# Fitting an antibody to a DUF4177 domain-containing protein

An antibody approaching this site faces two kinds of chemistry. Hydrophobic side chains from a helix and neighboring strands favor a close fit that excludes water, while the lysines, arginine and amides beside them need water or polar partners. The target is a DUF4177 domain-containing protein from Prevotellaceae, possibly one domain of it. All structures and binding effects described here came from calculation rather than experiment.

Target sequence: MWGIYYKVNGKGQYKNYMDGTYTEMKKASDELIARATAKGFKMIRRAQGTGGVNLTYSDGKTRVEIVYVENERDREWLAFFDKCQAEREAKAA

Starting antibody Fv: VH: EVQLVESGGGLVKPGGSLKLSCAASGFTFDEYAMSWVRQTPEKRLEWVAMIMAVLDPTYYPDSVKGRFTISRDNAKNTLYLQMSSLRSEDTAMYYCARASEDNMLDYWGQGTLVTVSA VL: DIQMTQSPASQSASLGESVTITCLASQTISRFLAWYQQKPGKSPQLLIYAASRLADGVPSRFSGSGSGTKFSFKISSLQAEDFVSYYCQQGLNNFLTFGGGTKLEIK

This is the structural model for those sequences.
């Protein structure tokens, strides 16, 4: 199962479209790319890794990242967030 | 402080139209996805619209698709909901909410009441 | 669309007790589940996100667990202010659905 994420200027929000196949995530990504192109954004980076694709678009001022990853990568992301939360709670104590 | 203040609710007849506004302050508005959620008289929470940041894709449930339009004006830090073809089942308290990671709604406004009645 | 079945619809409990509220998703939502508290006359307030993470400022007596389709929300050592309504919410695929809610009553 694959998921898709969306970032603005390197921060803010991951939006997931998790519901199935690589083909579905690529379709969701292509729709975001079309919106970016219509707004004058251009690809400035394409990166791939094991089970993931990261596309970066910019209009010179704003940067958006479209990221789609396989479920194994999502589990690694979940573990990272759990660690960050535990560290935050330990500091508050 | 994050603040969201809804306005524009009121009494409207079936088939009518209404435009809701949500004034945002205390955060960088244009970097966040925003949502409208309504609460019915039976206290059910129902999501009605989402708009993502920057590229502005919009999402709606089938119950309002084609009748409601979410939009934003980043220069005014304002979120809108244009409602048309209103029905009695659209009667609810309408909340503006800021969406964060994983589509959780971390801040909500106070709500504006919409009543659709003959 | 993903349906969220929240149970129970209402629950009575005494001060100092613990309660558990359950949400079932009609399909897997991984960990993408939030819990909200709503006091009478107020808007909902985020308590838990990512199934188990406390939002800032939320007391540690609140906890959440689960992944996939079954999720639990627990309040330990109930305080008087906890006897209000609670909702779960999923946001997979930018489509948000809420559970039917649970009203917690003092008794």
């Amino acid at each position: 199962m694959w998921g898709i994420y969306y970032k603005v200027n390197g921060k803010g929000q991951y939006k997931n479209y998790m519901d199935g196949t690589y083909t579905e995530m690529k379709k969701a990504s292509d729709e975001l790319i079309a919106r970016a192109t219509a707004k004058g954004f251009k690809m400035i980076r394409r990166a791939q890794g094991t089970g993931g694709v990261n596309l970066t678009y910019s209009d010179g001022k704003t940067r958006v990242e479209i990221v789609y990853v396989e479920n194994e990568r999502d589990r690694e992301w979940l573990a990272f967030f759990d660690k960050c939360q535990a560290e935050r709670e330990a500091k508050a104590a | 402080e994050v603040q969201l203040v809804e306005s524009g609710g009121g009494l409207v007849k079936p088939g009518g139209s209404l435009k809701l506004s949500c004034a945002a302050s205390g955060f960088t508005f244009d970097e966040y996805a925003m949502s409208w959620v309504r609460q019915t008289p039976e206290k059910r929470l129902e999501w009605v619209a989402m708009i993502m940041a920057v590229l502005d894709p919009t999402y709606y449930p089938d119950s309002v698709k084609g009748r409601f339009t979410i939009s934003r004006d980043n220069a005014k830090n304002t979120l809108y909901l244009q409602m048309s073809s209103l029905r009695s089942e659209d009667t609810a308290m309408y909340y503006c909410a800021r969406a964060s990671e994983d589509n959780m709604l971390d801040y909500w406004g106070q709500g504006t009441l919409v009543t659709v009645s003959a | 669309d993903i349906q969220m079945t929240q149970s129970p619809a209402s629950q009575s409990a005494s001060l100092g007790e613990s309660v558990t509220i359950t949400c079932l998703a009609s399909q897997t939502i991984s960990r993408f589940l939030a819990w909200y508290q709503q006091k009478p006359g107020k808007s909902p307030q985020l308590l838990i996100y990512a199934a188990s993470r406390l939002a800032d400022g939320v007391p540690s007596r609140f906890s959440g667990s689960g992944s996939g389709t079954k999720f639990s929300f627990k309040i330990s050592s109930l305080q008087a202010e906890d006897f209000v309504s609670y909702y779960c919410q999923q946001g997979l695929n930018n489509f948000l659905t809420f559970g039917g809610g649970t009203k917690l009553e003092i008794k």

Residues are numbered sequentially along each chain, and antibody residues are marked VH or VL.

At the start, VH Val54 and Leu55 in CDR-H2 lay against the target's hydrophobic patch, flanked by a backbone hydrogen bond from VH Ala53 to target Tyr6 and a salt bridge from VH Asp56 to target Lys39. CDR-L3 reached target Asn16 and Met18. Each variant was built on, and compared with, the best design so far.

## 1. VH Thr58Leu / VL Asn93Asp

VH Thr58 had no steady target contact, while VL Asn93 shared a backbone-to-backbone hydrogen bond with target Asn16. The variant was predicted to bind far worse and was dropped. No reliable pose emerged. Aspartate retains the same backbone groups, so that bond offers no obvious explanation.

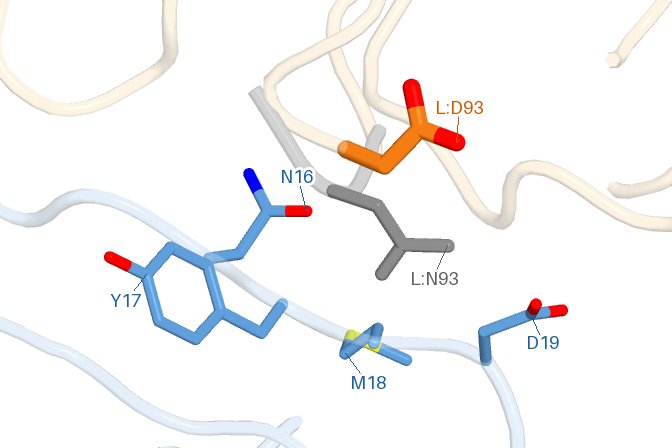
VL Asn93Asp near target Asn16, Tyr17, Met18 and Asp19, with the old side chain gray, the new one orange and the target blue. In every panel, a dashed line is a polar contact in that particular model; the text follows the consensus of the predictions, so the two can differ.

## 2. VH Tyr59Gly

VH Tyr59, in CDR-H2, made no lasting contact with the target. The glycine variant scored below the starting design, could not be placed confidently and was set aside. Replacing a ring with flexible glycine may have loosened the loop.

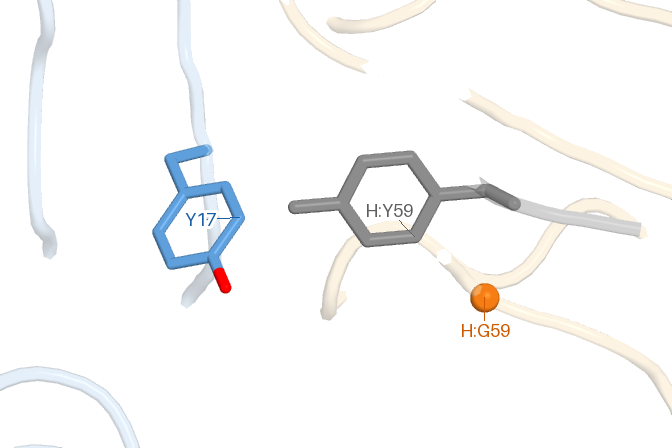
VH Tyr59Gly beside target Tyr17.

## 3. VH Val54Pro / VH Leu55Ile

VH Val54 packed against target Val8, Phe41, Thr62 and Val64. VH Leu55 touched target Tyr6, Arg35 and Ala36, with backbone hydrogen bonds to Tyr6 and Arg35. This pair was expected to give a much weaker binder and was discarded. Its pose was uncertain. Both replacements are nonpolar, which suggests that shape or backbone geometry mattered too.

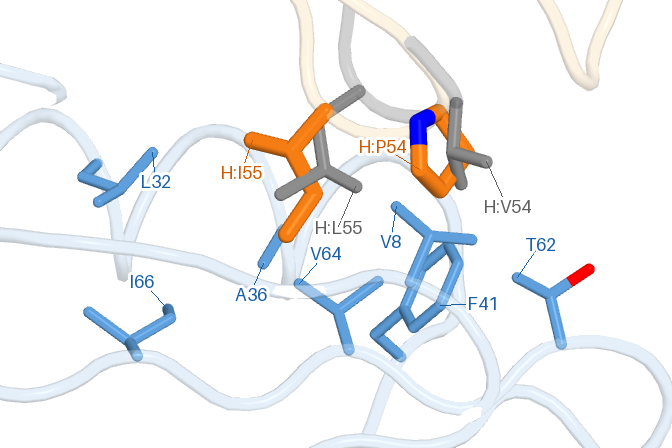
VH Val54Pro and Leu55Ile among target Val8, Leu32, Ala36, Phe41 and Val64.

## 4. VH Asp56Tyr / VL Leu92Ile

VH Asp56 paired with target Lys39, and VL Leu92 rested on target Asn16 and Met18. Far inferior by the score, the variant was not kept and had no dependable pose. Tyrosine cannot form the salt bridge, a plausible cost, though the VL mutation may have contributed.

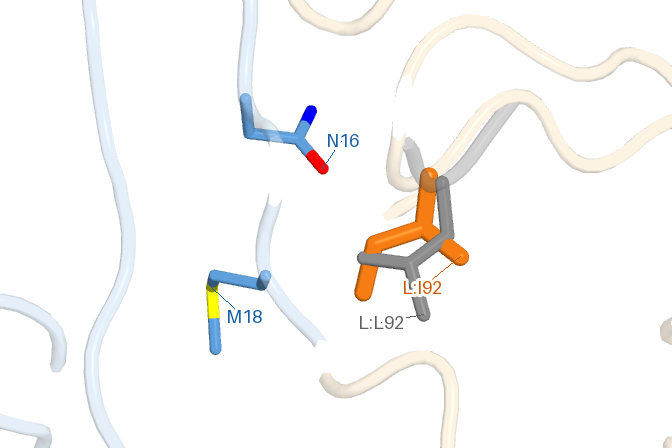
VL Leu92Ile overlaid on the earlier pose, near target Asn16 and Met18.

## 5. VH Leu55Asn / VL Leu54Phe

VH Leu55 lay between target Tyr6 and the helix, whereas VL Leu54 in CDR-L2 had no steady contact. The combination was predicted to be very harmful and was dropped. The binding arrangement was unresolved. A shorter, polar asparagine would probably fill leucine's space poorly, but its effect was not isolated.

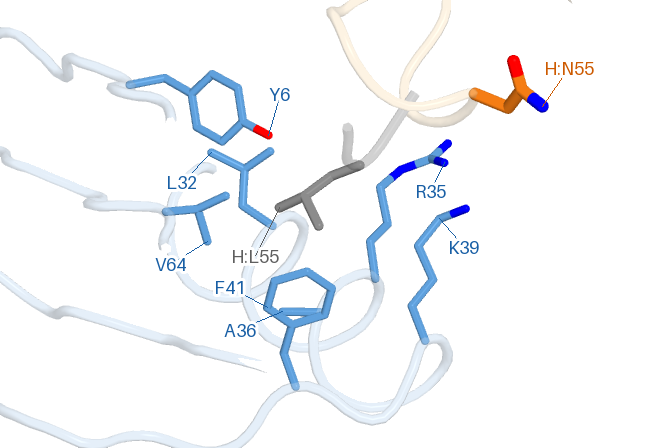
VH Leu55Asn overlaid on the earlier pose, among target Tyr6, Leu32, Arg35 and Ala36.

## 6. VH Leu55Pro / VH Asp102Ala

Here VH Leu55, with its packing and backbone bonds, changed along with VH Asp102, a CDR-H3 residue that only brushed target Tyr14 and Asn16. The variant scored far below the starting design, gave no convincing pose and was rejected. Proline restricts the backbone and lacks an amide hydrogen, so it may have distorted CDR-H2.

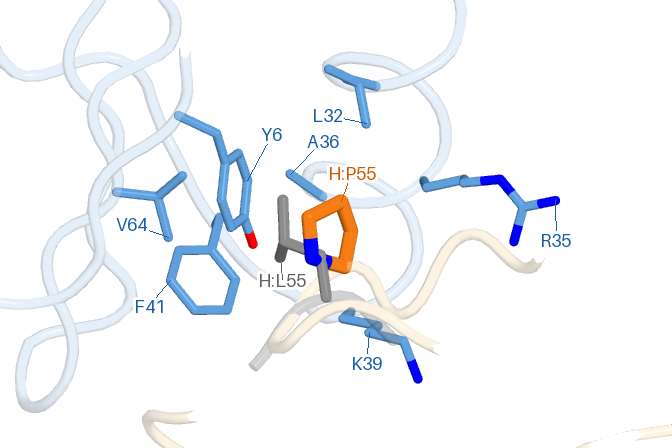
VH Leu55Pro near target Tyr6, Leu32, Arg35 and Ala36.

## 7. VH Glu31Arg / VL Phe32Tyr

VH Glu31 in CDR-H1 made a backbone hydrogen bond with target Gln13, and VL Phe32 in CDR-L1 had no steady partner. The pair was predicted to be harmless but no improvement, so the starting design stayed.

The pose shifted, leaving VH Arg31 without steady contact and VL Tyr32 against target Gln13. VH Val54 gained a backbone hydrogen bond to target Lys39, while VH Pro57 and Tyr59 packed on target Tyr6 and Asn16, respectively. Gains and losses apparently balanced.

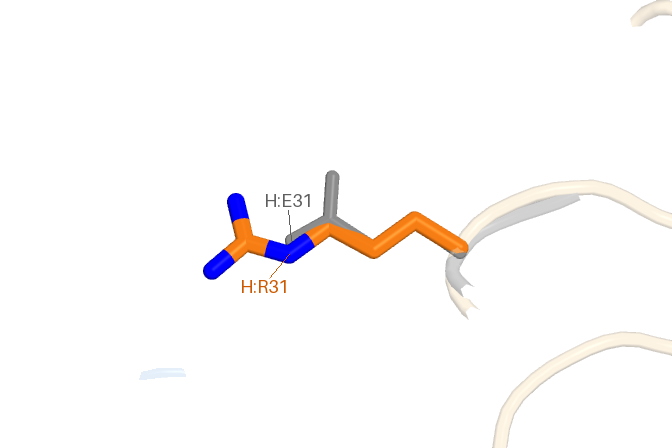
VH Glu31Arg, with the old binder overlaid on the new pose and no target residue near enough to draw.

## 8. VH Pro57Tyr / VH Glu101Met

VH Pro57 grazed target Leu32 and Arg35, and VH Glu101 grazed target Gly12 and Tyr14. The variant was predicted to bind much worse, could not be positioned reliably and was discarded. A large ring may have crowded the helix, although losing the glutamate could also have mattered.

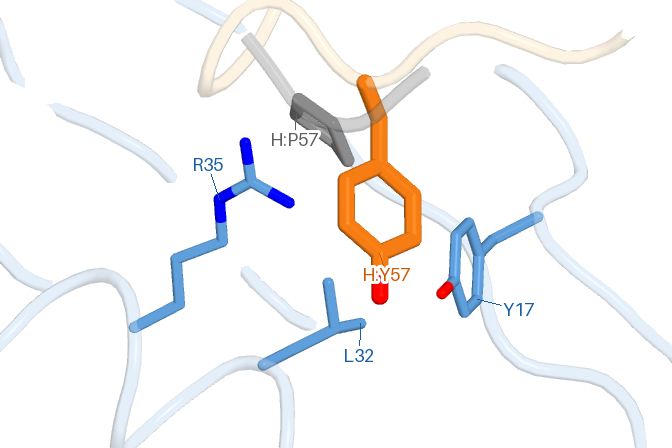
VH Pro57Tyr near target Tyr17, Leu32 and Arg35.

## 9. VL Arg31Leu

VL Arg31 in CDR-L1 had no steady target contact. The variant scored about level with the starting design and was not adopted. Leucine also found no partner, which probably explains the indifference, though VL Asn93 gained packing on target Met18.

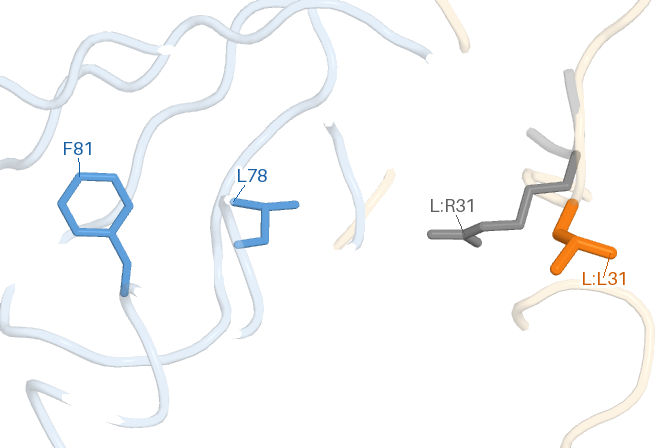
VL Arg31Leu with target Leu78 and Phe81.

## 10. VH Glu101Arg

This mutation reversed the charge of VH Glu101, which lightly touched target Gly12 and Tyr14. The variant was expected to be a weaker binder, lacked a trustworthy pose and was dropped. With target Lys15 nearby, an added positive charge may have been unwelcome.

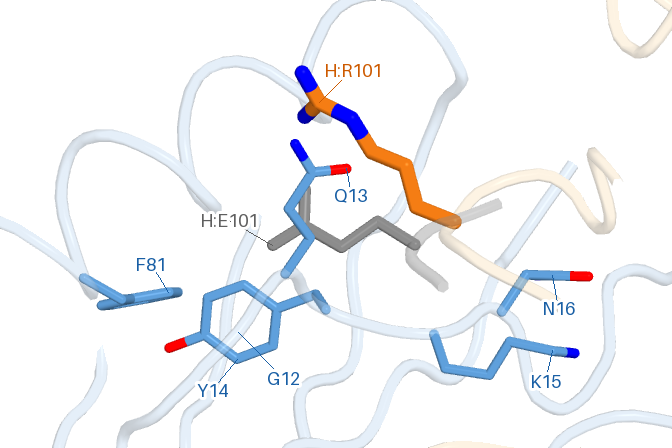
VH Glu101Arg near target Gly12, Gln13, Tyr14 and Lys15.

## 11. VH Leu55Tyr

VH Leu55, nestled against target Tyr6, Arg35 and Ala36, was now changed alone. Tyrosine was predicted to be very harmful and was not kept. No credible pose was found, suggesting that a space suited to leucine could not take a long, rigid ring.

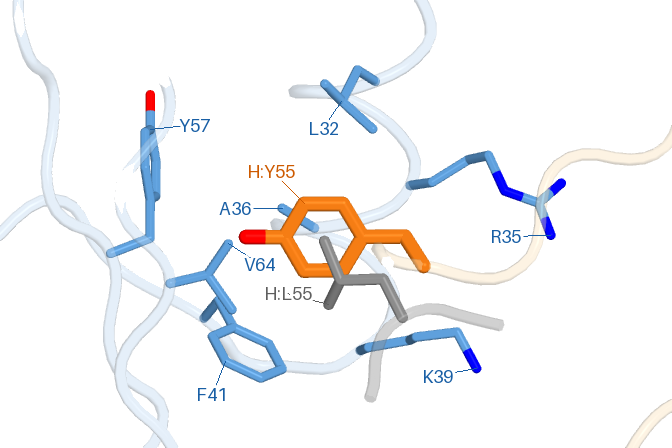
VH Leu55Tyr among target Leu32, Arg35, Ala36, Phe41 and Val64.

## 12. VL Leu92Tyr

VL Leu92 in CDR-L3 packed on target Asn16 and Met18. The variant was predicted to bind better and became the best design so far. The pose shifted, and VL Tyr92 settled against target Asp19. A ring bearing a hydroxyl may suit this partly polar edge better than a purely aliphatic side chain.

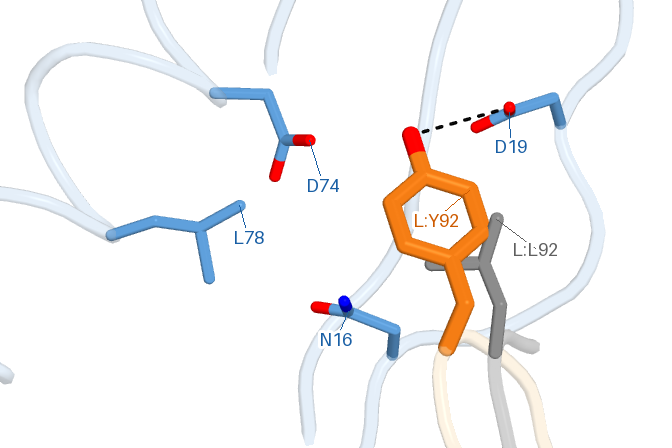
VL Leu92Tyr near target Asn16, Asp19 and Leu78, with the old binder overlaid on the new pose.

## 13. VH Met52Tyr / VL Phe95Tyr

VH Met52 lay on target Tyr6, and VL Phe95 had no steady contact. The variant was superior by the score, and both mutations were carried forward.

VH Tyr52 packed on target Tyr14, while VL Tyr95 remained uninvolved. VH Pro57 gained packing on target Tyr6, VL Phe32 met target Lys15, and VH Asn103 hydrogen-bonded to that lysine's backbone. VH Leu55 lost its backbone bond to target Tyr6, and VL Asn93 its packing on target Tyr17. The aromatic contact is an appealing explanation, but neither mutation was tested alone.

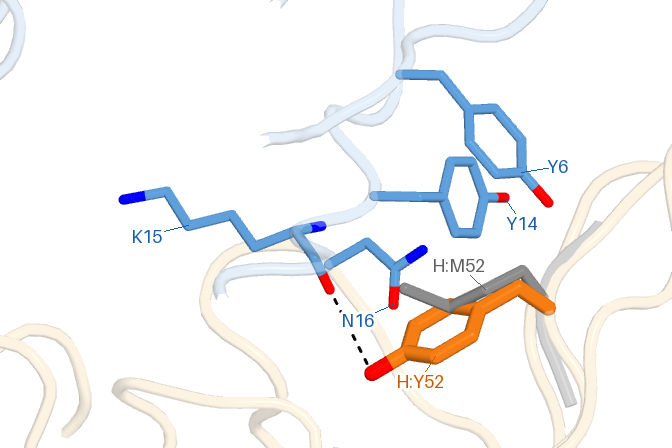
VH Met52Tyr near target Tyr6, Tyr14, Lys15 and Asn16.

## 14. VH Leu55Glu / VH Glu101Thr

VH Leu55 now touched target Tyr6, Leu32, Arg35, Ala36 and Val64, retaining its backbone bond to Arg35. VH Glu101 skimmed target Gly12 and Gln13. The variant scored far below the best design so far and was rejected, its pose undetermined. Burying a carboxylate among nonpolar groups would probably be costly, whatever the threonine contributed.

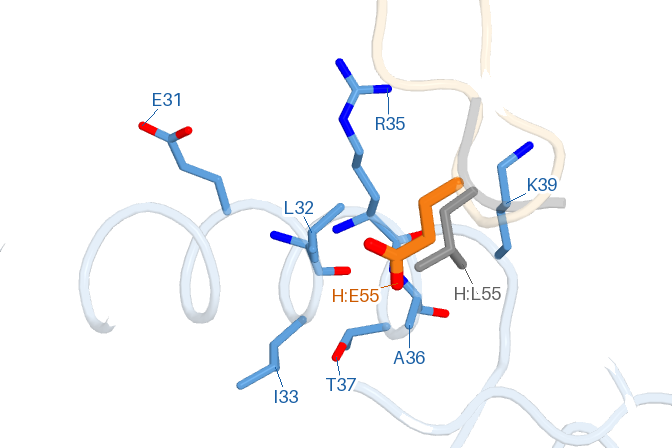
VH Leu55Glu overlaid on the earlier pose, near target Leu32, Arg35, Ala36 and Lys39.

## 15. VH Tyr52Lys / VH Leu55Gln

VH Tyr52 rested on target Tyr14, and VH Leu55 filled the hydrophobic patch. The variant was expected to be a far weaker binder, had no reliable placement and was dropped. Both mutations put flexible, polar side chains at packing positions, and either could have been responsible.

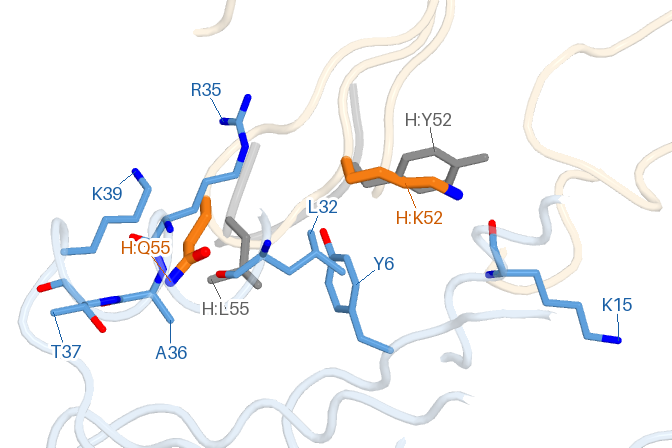
VH Tyr52Lys and Leu55Gln overlaid on the earlier pose, near target Tyr6, Lys15, Leu32 and Arg35.

## 16. VH Asn103Ser

VH Asn103 in CDR-H3 hydrogen-bonded to the backbone of target Lys15. Serine was predicted to be harmless, without benefit, so asparagine stayed. The shorter residue made no steady contact, and VL Asn94 lost a hydrogen bond to target Asn16. These bonds apparently added little, perhaps because water could replace them.

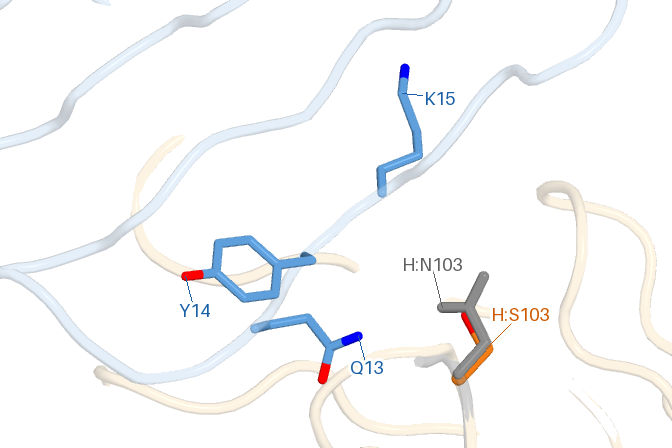
VH Asn103Ser beside target Gln13, Tyr14 and Lys15.

## 17. VH Tyr52Gln / VL Phe32Asp

VH Tyr52 packed on target Tyr14, and VL Phe32 on target Lys15, Tyr17 and Leu78. The variant was predicted to bind far worse and was discarded.

In a shifted pose, VH Gln52 lay on target Tyr6, and VL Asp32 scarcely reached target Gln13 and Lys15. VH Leu55 regained its backbone bond to target Tyr6, and VH Pro57 and Tyr59 met target Tyr17. However, VH Pro57 left target Arg35, and the hydrogen bonds of VH Asn103 and VL Asn94 disappeared. Losing the ring at VH 52 or adding charge at VL 32 may have caused the decline.

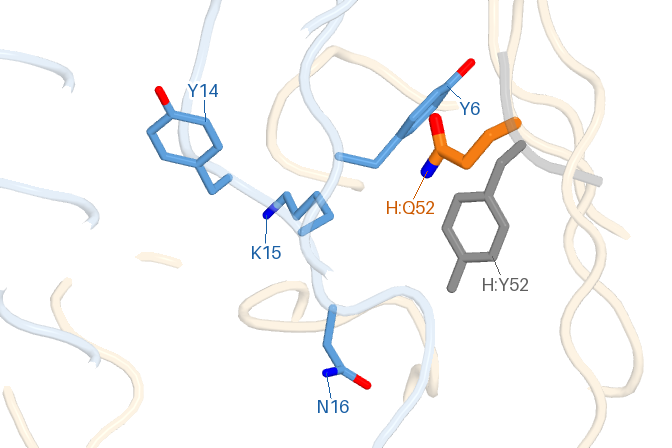
VH Tyr52Gln near target Tyr6, Tyr14, Lys15 and Asn16.

## 18. VH Pro57Val / VL Phe32Pro

VH Pro57 packed on target Tyr6, Leu32 and Arg35, while VL Phe32 touched target Lys15, Tyr17 and Leu78. The variant scored above the best design so far, and both mutations were kept.

VH Val57 packed on target Tyr14 and Arg35, and VL Pro32 had no steady contact. VH Val54 left target Thr62, and VH Asn103 and VL Asn94 lost their bonds to target Lys15 and Asn16, respectively. Compact valine may have fitted well between strand and helix, but the contacts do not clearly explain the gain. The phenylalanine's packing appeared dispensable here.

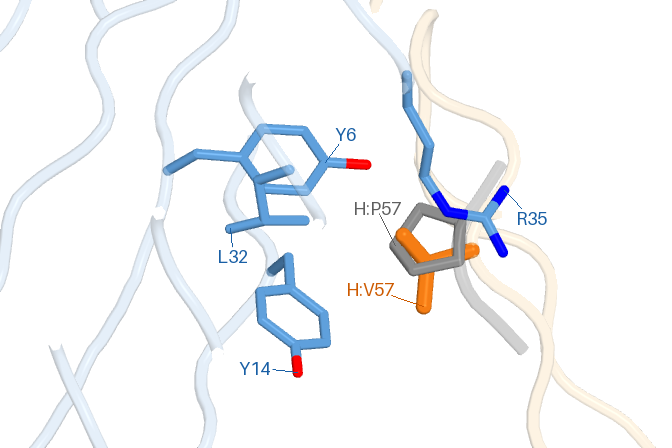
VH Pro57Val among target Tyr6, Tyr14, Leu32 and Arg35.

## What this target wants from a binder

Variant 18 was the best overall, carrying VH Met52Tyr/Pro57Val and VL Phe32Pro/Leu92Tyr/Phe95Tyr. It was predicted to bind far better than the starting design, with a confidently modelled interface.

Final sequence: VH: EVQLVESGGGLVKPGGSLKLSCAASGFTFDEYAMSWVRQTPEKRLEWVAMIYAVLDVTYYPDSVKGRFTISRDNAKNTLYLQMSSLRSEDTAMYYCARASEDNMLDYWGQGTLVTVSA VL: DIQMTQSPASQSASLGESVTITCLASQTISRPLAWYQQKPGKSPQLLIYAASRLADGVPSRFSGSGSGTKFSFKISSLQAEDFVSYYCQQGYNNYLTFGGGTKLEIK

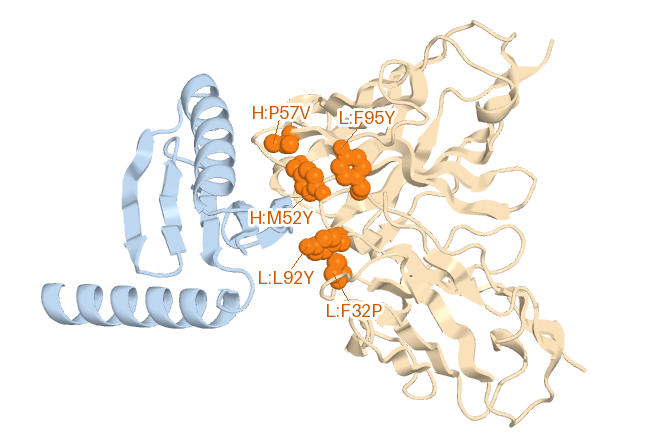
The final complex, with the target pale blue, the binder pale orange and side chains that differ from the start as orange spheres.

The predictions favored an aliphatic center in CDR-H2: VH Val54 against target Val8, Phe41 and Val64, and VH Leu55 between target Tyr6 and the helix. Every variant replacing that leucine scored far lower, although only tyrosine was tested alone. Beside this center, the favored design gathered aromatic VH Tyr52 and Tyr59 and compact VH Val57 around target Tyr14. Backbone hydrogen bonds tied VH Ala53 to target Tyr6, and VH Leu55 and Asp56 to target Arg35.

At the rim, the modelled interface matched acids to lysines: VH Glu31, Asp56 and Asp102 met target Lys11, Lys39 and Lys15, respectively, though Glu31 could be replaced in one pairing without predicted loss. VL Tyr92, the only improvement isolated to one mutation, ended up packing on target Tyr17 and hydrogen-bonding to its backbone. VL Asn94 packed on target Tyr14 and bonded to the backbone of Lys15.

The predictions left some freedom at VL 31 and VH 103. They argued against glycine at VH 59, arginine at VH 101 and a bulky ring at VH 55. Less directly, they disfavored lysine or glutamine at VH 52, loss of the acid at VH 56, and polar or backbone-restricting replacements in the hydrophobic center.